# Reading a nanobody interface on a DUF5615 protein, swap by swap

A tryptophan on a loop, with its broad ring and a nitrogen that can donate a hydrogen bond, was the most distinctive residue at this site. It belonged to the target, a DUF5615 domain-containing protein from Actinomycetota, against which a series of nanobody variants was compared. Every structure and every change in binding described here came from computation, not from experiment.

Target sequence: MRFLIDEMFPPVACVRLGELGHDAVHVRDRGVEACPDQDVAAVAAREGRVLVTENVKDFAAERDLVVVCVLKSRLPAQGMGPHLADLLDGWASANSQPYVGLHWPKTSG

Starting nanobody: QLQLVESGGGLVQAGGSMRLSCAASRNISDMLIGWHRQAPGKQRELVAKIFKTSINYADSVKGRFTISRDNTKNTVYLQMNSLKVEDTAVYYCAADDFDEIEAYWGQGTQVTVSS

Predicted complex (target, then binder):
């Protein structure tokens, strides 16, 4: 699956997602780190990527975006990148063709 | 916990109208509420959503469907006009709770549009 990882998550999540067979990039790798949410959404839409973010409410009004909602507080502080990647891999396996809109992956199941 | 119950589905002729209701077990005024649909052999798709004053529609239903809500009744509606055979699907109400970081789904209601 193709992902765009938002700035609040560590870039190492992209490395682990690549090892799991996904195409993941971080917002820093697209020059939109610390940019308005509209710029982040535009990159995700243009590249056909699922946006992964904690700031889900800021993307609630987006029309054409698949957004995966993950709180940092629900991930281990140590190894957050690899844990996020494993969560997203599990979600992608269950959601091979996700509908446009918000998705809330389960952290324990 | 939040429970969502859809009602108002059924059989309707093409060109007809139908109103779906989604009754919530508690206040949903701060949530994103959406109507989704899934036709046989197709992917579930977002049809309409409402969040505060922001309302969006799928292009396929724009101008024919209207989402609205009555916060005093904890109810969201989908008014469907000028119905087409391709609108045949199971319709689902969903609520995204930004405070609990959780999504709630109703059981779905069947809408069948006959020619």
């Amino acid at each position: 699956m193709r992902f765009l990882i938002d700035e609040m998550f560590p870039p190492v999540a992209c490395v682990r997602l690549g090892e799991l067979g996904h195409d993941a990039v971080h917002v820093r790798d697209r020059g939109v780190e610390a940019c308005p949410d509209q710029d982040v959404a535009a990159v995700a839409a243009r590249e056909g990527r699922v946006l992964v973010t904690e700031n889900v409410k800021d993307f609630a009004a987006e029309r054409d975006l698949v957004v995966v909602c993950v709180l940092k507080s629900r991930l281990p502080a140590q190894g957050m990148g690899p844990h996020l990647a494993d969560l997203l891999d599990g979600w992608a396996s269950a959601n091979s063709q996700p509908y446009v809109g918000l998705h809330w992956p389960k952290t324990s199941g | 916990q939040l429970q969502l119950v859809e009602s108002g589905g059924g059989l309707v002729q093409a060109g007809g109208s139908m109103r779906l209701s989604c009754a919530a077990s508690r206040n949903i005024s701060d949530m994103l509420i959406g109507w989704h649909r899934q036709a046989p052999g197709k992917q579930r798709e977002l049809v309409a959503k409402i969040f505060k004053t922001s309302i969006n529609y799928a292009d396929s239903v724009k101008g024919r469907f209207t989402i609205s809500r009555d916060n005093t009744k904890n109810t969201v509606y989908l008014q469907m006009n000028s119905l087409k055979v391709e609108d045949t699907a199971v319709y689902y109400c969903a609520a995204d709770d930004f405070d609990e970081i959780e999504a709630y789904w109703g059981q779905g209601t069947q809408v069948t549009v006959s020619s």

Residues are numbered sequentially along each chain, without an antibody numbering scheme. In the starting model, the binder's CDR3 loop lay against target Trp104, Leu102 and a helix carrying Val56, Lys57 and Ala60. CDR2 met that helix and the following loop as far as target Arg63, while framework residues reached target Gln97 and Tyr99. Each step made one or two swaps in the working design, meaning the best design up to that point.

## 1. Asn56Asp

Asn56Asp, in CDR2, scored level with the starting design and was not kept. The binder's asparagine had rested against target Arg63, and the aspartate did the same. A negative charge beside an arginine looks attractive on paper, but no salt bridge appeared between them in this model.

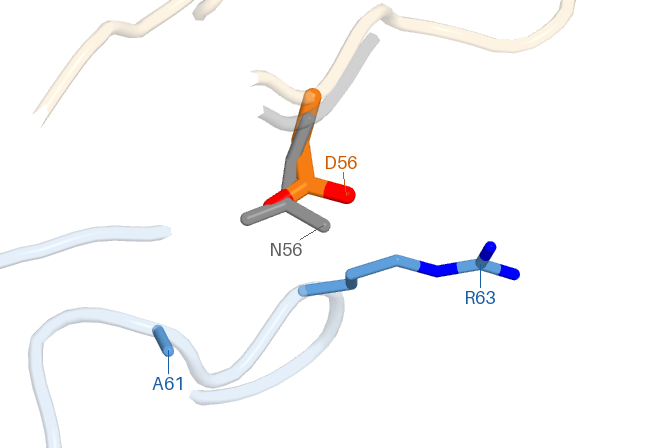
Binder swap Asn56Asp, with the old side chain in gray, the new one in orange, and target Ala61 and Arg63 in blue. In every panel, a dashed line is a polar contact in that particular model; the description keeps to bonds found in a majority of the models.

## 2. Lys49Arg and Phe98Asp

Together, Lys49Arg in CDR2 and Phe98Asp in CDR3 scored far below the working design. Binder Lys49 had hydrogen-bonded to the backbone of target Ala60 and Glu62, and binder Phe98 had nestled among target Val56, Lys57, Ala60, Leu102 and Trp104. The variant could not be placed reliably on the target and was dropped. Putting a charge into that largely nonpolar patch was a plausible cause, though the two swaps were not separated.

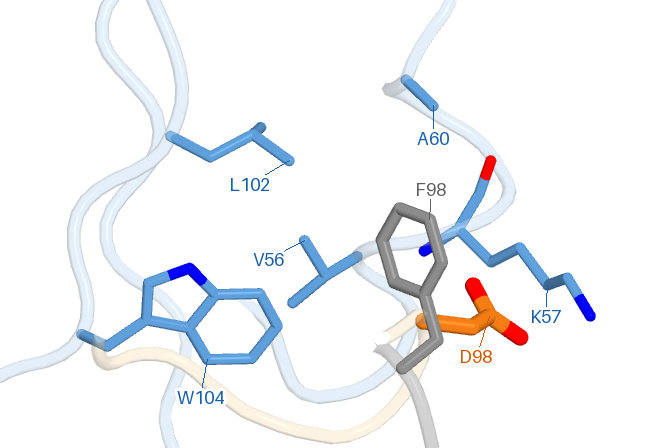
Binder swap Phe98Asp, laid onto the earlier design's pose, with target Val56, Lys57, Ala60, Leu102 and Trp104.

## 3. Tyr57Arg

With Tyr57Arg in CDR2, the binder scored about even with the working design, which stayed as it was. The tyrosine had only grazed target Arg63, and the arginine found no lasting partner. A close approach between two positive charges, binder Lys52 and target Lys57, also disappeared without evident benefit.

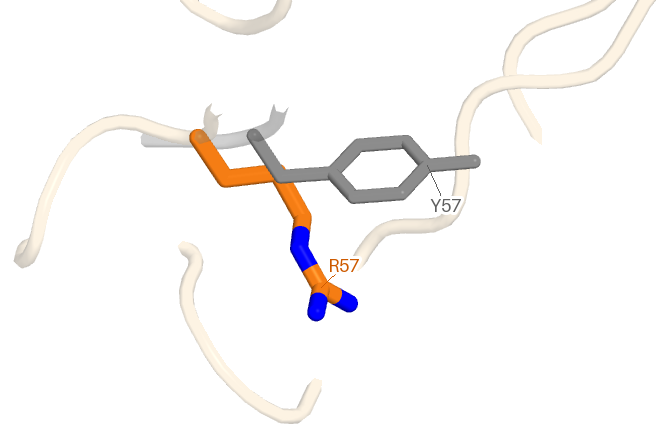
Binder swap Tyr57Arg, with no target residue near enough to be drawn.

## 4. Tyr57Trp and Asp96Val

Pairing Tyr57Trp in CDR2 with Asp96Val in CDR3 gave a variant that scored far below the working design. Binder Tyr57 had been peripheral, whereas binder Asp96 had touched target Leu102 and Trp104 and hydrogen-bonded to the latter. No trustworthy arrangement of the new complex emerged, and the pair was set aside. The old contacts made the valine the likelier culprit, but this step alone could not establish that.

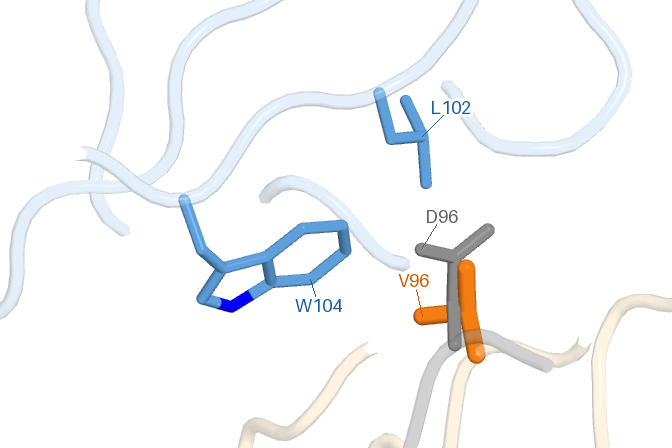
Binder swap Asp96Val beside target Leu102 and Trp104.

## 5. Asp96Phe and Ile101Phe

Two CDR3 swaps, Asp96Phe and Ile101Phe, scored on a par with the working design. Binder Phe96 met target Val56 and Trp104 but lacked the aspartate's hydrogen bond. Where binder Ile101 had touched target Leu71, Arg74 and Trp104, its replacement spread across target Glu54, Val56, Cys69, Val70, Leu71 and Arg74, with a backbone hydrogen bond to that arginine. Binder Glu102 also gained a salt bridge to target Arg74.

In exchange, binder Phe98 lost target Leu102 and Trp104, and binder Trp105 lost target Tyr99. The gains and losses may have cancelled, and neither swap was kept.

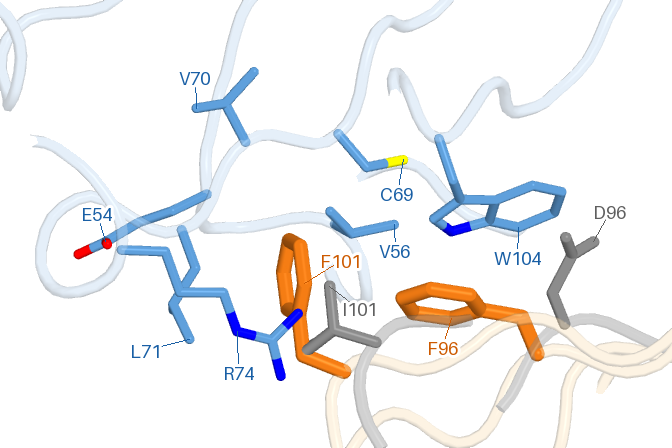
Binder swaps Asp96Phe and Ile101Phe with target Glu54, Val56, Cys69, Val70, Leu71, Arg74 and Trp104.

## 6. Ser54Ile

The CDR2 swap Ser54Ile scored much the same as the working design and was left behind. The serine had just brushed target Ala61, and the larger isoleucine settled against it. An alanine on a loop offers little surface to bury, which may be why the closer contact earned nothing.

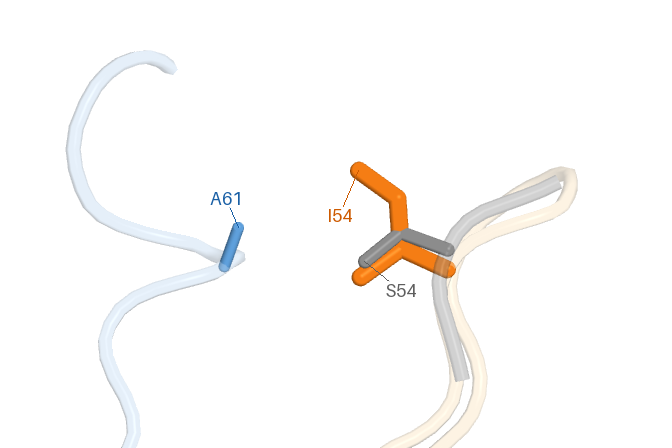
Binder swap Ser54Ile next to target Ala61.

## 7. Glu102Trp

Glu102Trp, in CDR3, scored far below the working design and was discarded. The glutamate had made only glancing contact with target Trp104, yet with tryptophan in its place the binder had no dependable position on the target. Lost contacts did not explain so large a fall. The bulky ring may have crowded the interface or altered the shape of CDR3.

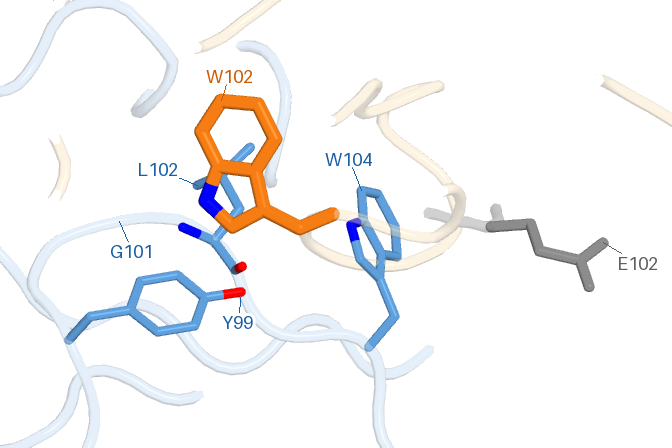
Binder swap Glu102Trp, laid onto the earlier design's pose, with target Tyr99, Gly101, Leu102 and Trp104.

## 8. Glu100Ala

Trimming a CDR3 side chain with Glu100Ala produced a variant that scored above the working design. The glutamate had hardly reached target Arg74, and the alanine had no consistent contact, so the contacts did not account for the gain. Removing a charge from this acidic loop may have eased repulsion within it. Ala100 was carried forward.

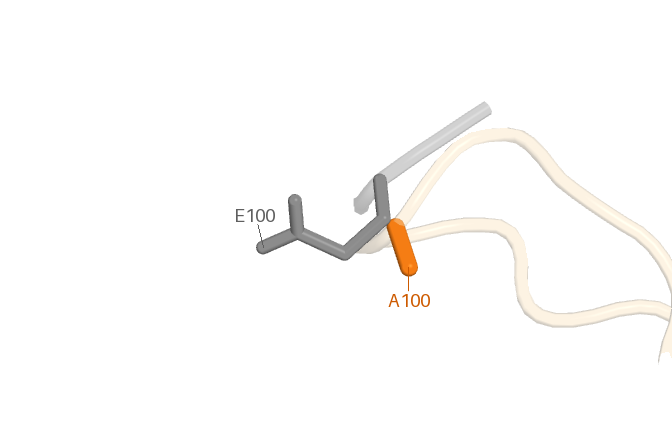
Binder swap Glu100Ala, with no target residue close enough to show.

## 9. Tyr57Trp and Ile101Gln

Tyr57Trp in CDR2, this time with Ile101Gln in CDR3, scored above the new working design, and both swaps were kept. Binder Trp57 skimmed target Arg63 as the tyrosine had, and binder Gln101 retained the isoleucine's neighbors, target Leu71, Arg74 and Trp104. Elsewhere, binder Gln43 regained a contact with target Gln97, and binder Lys62 no longer sat near the like charge of target Arg63.

Glutamine has a nonpolar stem and a polar tip, which might suit a spot bordered by both leucine and arginine. This comparison could not say which swap mattered, however.

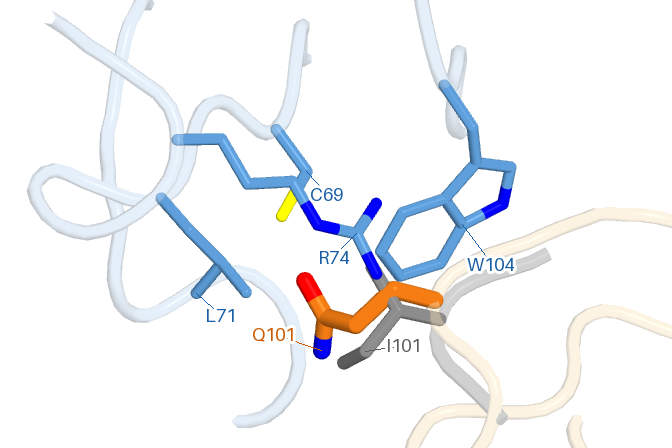
Binder swap Ile101Gln among target Cys69, Leu71, Arg74 and Trp104.

## 10. Trp57Tyr

Reversing the CDR2 swap with Trp57Tyr scored level with the working design, so Trp57 stayed. Either ring made only marginal contact with target Arg63, although binder Lys62 moved back toward that arginine. Since the tryptophan could be removed at no clear cost, Gln101 probably supplied the gain in step 9. The result also pointed more firmly to Asp96Val as the problem in step 4.

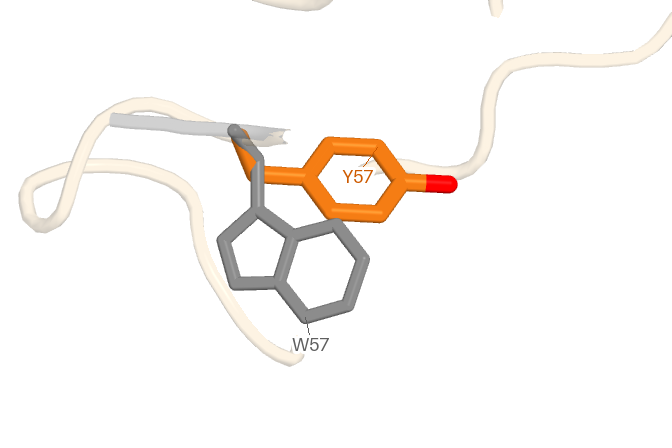
Binder swap Trp57Tyr, with no target residue within drawing range.

## 11. Phe51Ser and Ala103Leu

The combination of Phe51Ser in CDR2 and Ala103Leu in CDR3 scored far below the working design. Binder Phe51 had leaned on target Ala60, and binder Ala103 had sat at the fringe of target Trp104. The modelled complex became too uncertain to read, and the variant was dropped. Losing a ring against the helix, adding bulk near the tryptophan, or both could have been responsible.

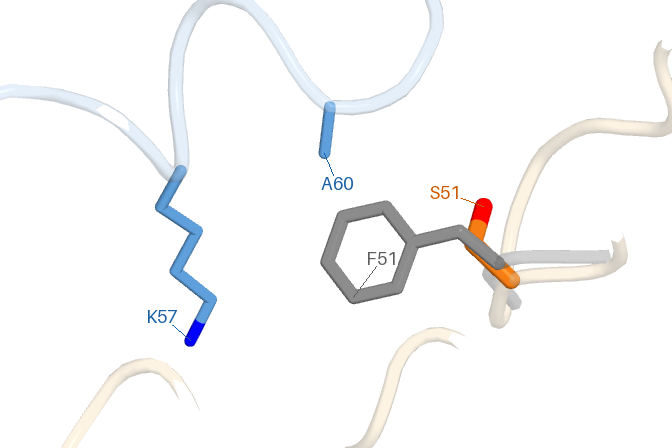
Binder swap Phe51Ser, laid onto the earlier design's pose, with target Lys57 and Ala60.

## 12. Ser54Thr and Asn56Asp

Ser54Thr and Asn56Asp, both in CDR2, scored neither clearly above nor below the working design and were not adopted. Binder Thr54 sat closer against target Ala61 than the serine had. Binder Asp56 kept the asparagine's contact with target Arg63 and this time formed a salt bridge, while binder Trp57 gained a backbone hydrogen bond to the same arginine. Binder Leu32, meanwhile, lost touch with target Leu102. Polar contacts at a surface compete with water, so these additions may have been worth little.

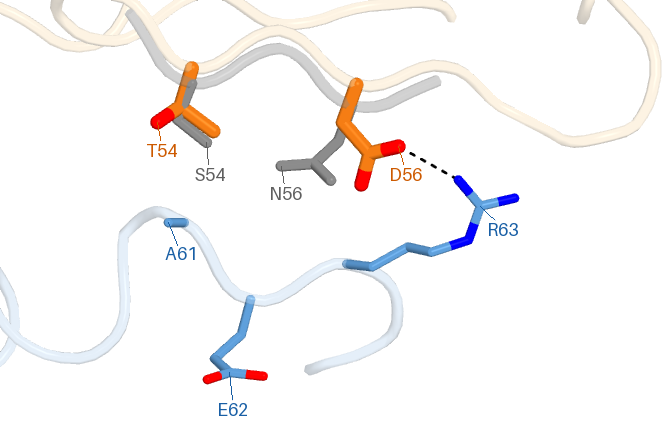
Binder swaps Ser54Thr and Asn56Asp with target Ala61, Glu62 and Arg63.

## 13. Phe98Arg

On its own, the CDR3 swap Phe98Arg scored far below the working design and was rejected. The phenylalanine had linked the target's helix, at Val56, Lys57 and Ala60, with target Leu102 and Trp104. With arginine there, no convincing complex was predicted. Taken with step 2, this suggested that the patch favored a nonpolar ring over a charge of either sign.

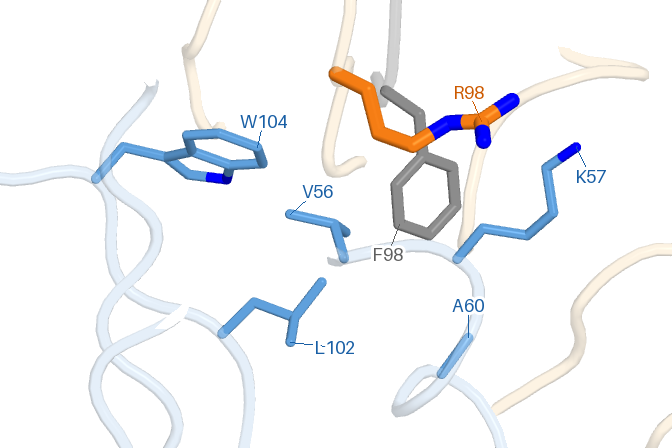
Binder swap Phe98Arg with target Val56, Lys57, Ala60, Leu102 and Trp104.

## 14. Glu102Arg

A charge reversal in CDR3, Glu102Arg, scored above the working design and was carried forward. By this stage the glutamate had a salt bridge with target Lys106, whereas the arginine merely grazed target Trp104, so the contacts did not explain the improvement. As in step 8, a less acidic CDR3 may have helped. Arginine is also flexible and comfortable in water, so it could perhaps turn aside where the rigid tryptophan of step 7 could not.

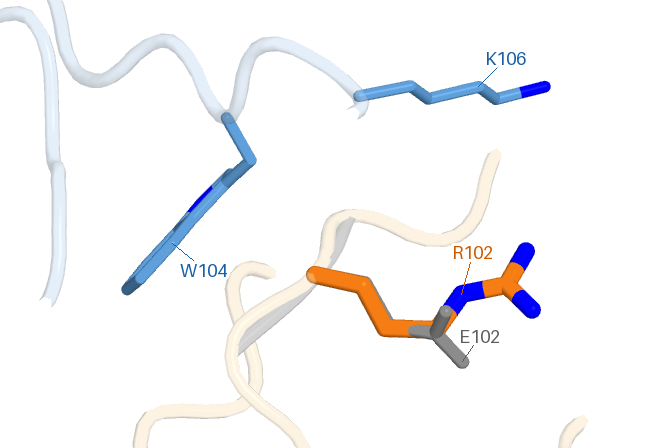
Binder swap Glu102Arg near target Trp104 and Lys106.

## 15. Asp96Ile

With Asp96Ile in CDR3, the variant scored far below the working design, and the aspartate stayed. The isoleucine still touched target Trp104 but gave up the hydrogen bond to it and the contact with target Leu102. Binder Phe98 also lost target Trp104, binder Leu46 lost target Val100, and binder Lys52 came close to target Lys57. New hydrogen bonds from binder Gln101 to target Trp104 did not make up the difference.

The missing hydrogen bond was probably only part of the story, because Phe96 lacked it too and held level in step 5, albeit with a second swap. Isoleucine and valine both branch next to the backbone, and that shape may have fitted poorly here.

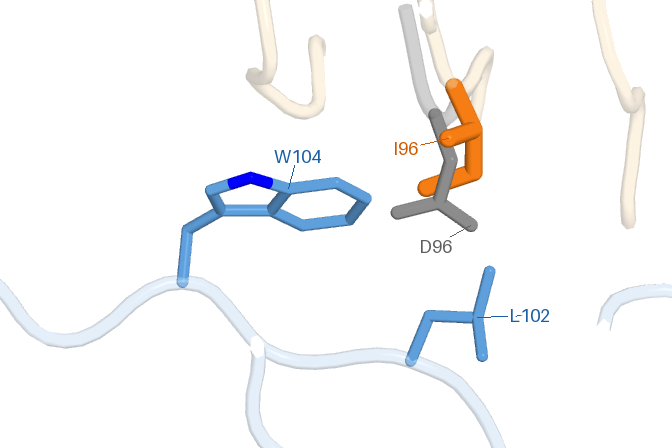
Binder swap Asp96Ile beside target Leu102 and Trp104.

## 16. Phe51Asn

Phe51Asn, in CDR2, scored below the working design and was not kept. The ring had covered target Lys57 and Ala60, while the smaller, polar asparagine scarcely reached the alanine. The cost probably came from lost nonpolar contact along the helix, a reading consistent with the serine variant in step 11.

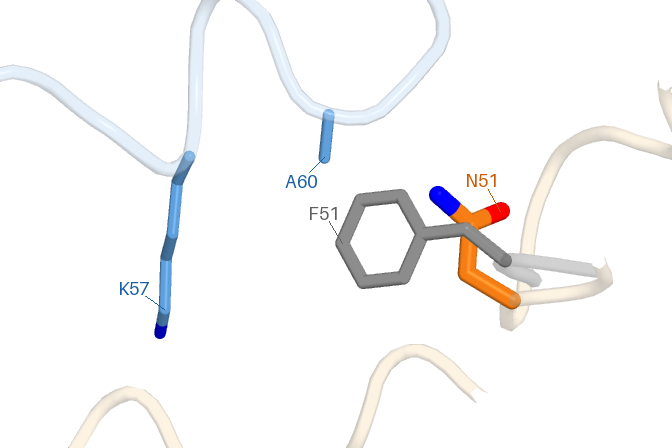
Binder swap Phe51Asn with target Lys57 and Ala60.

## What this target wants from a binder

The best design overall came from step 14. It carried Tyr57Trp, Glu100Ala, Ile101Gln and Glu102Arg, scored far above the start, and had a confidently predicted interface.

Final nanobody: QLQLVESGGGLVQAGGSMRLSCAASRNISDMLIGWHRQAPGKQRELVAKIFKTSINWADSVKGRFTISRDNTKNTVYLQMNSLKVEDTAVYYCAADDFDAQRAYWGQGTQVTVSS

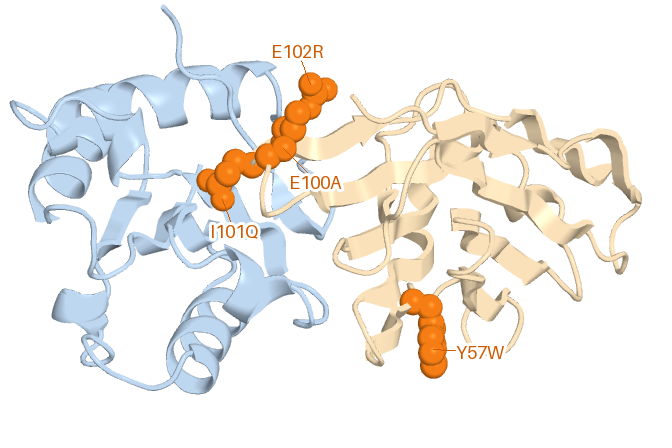
The whole final complex, with the target in pale blue, the binder in pale orange, and side chains that differ from the start as orange spheres.

The predictions favored a core of aromatic binder residues, with Phe98 between the target's helix and its Leu102 and Trp104, and Phe51 against target Lys57 and Ala60. Beside them, binder Asp96 hydrogen-bonded to target Trp104. Around this core, binder Lys49 bonded to the backbone of target Ala60 and Glu62, binder Asp59 formed a salt bridge with target Arg63, and binder His36, Gln43, Leu46 and Trp105 covered target Gln97, Tyr99 and Val100. None of these surrounding residues was tested alone.

At the edge of CDR3, the predictions preferred alanine at binder position 100, arginine at 102 and, probably, glutamine at 101. Swaps at binder positions 54, 56 and 57 appeared to matter little, even when they added contacts. The choices to avoid, by these predictions, were a charge at binder position 98, a small polar side chain at 51, isoleucine or probably valine at 96, and tryptophan at 102.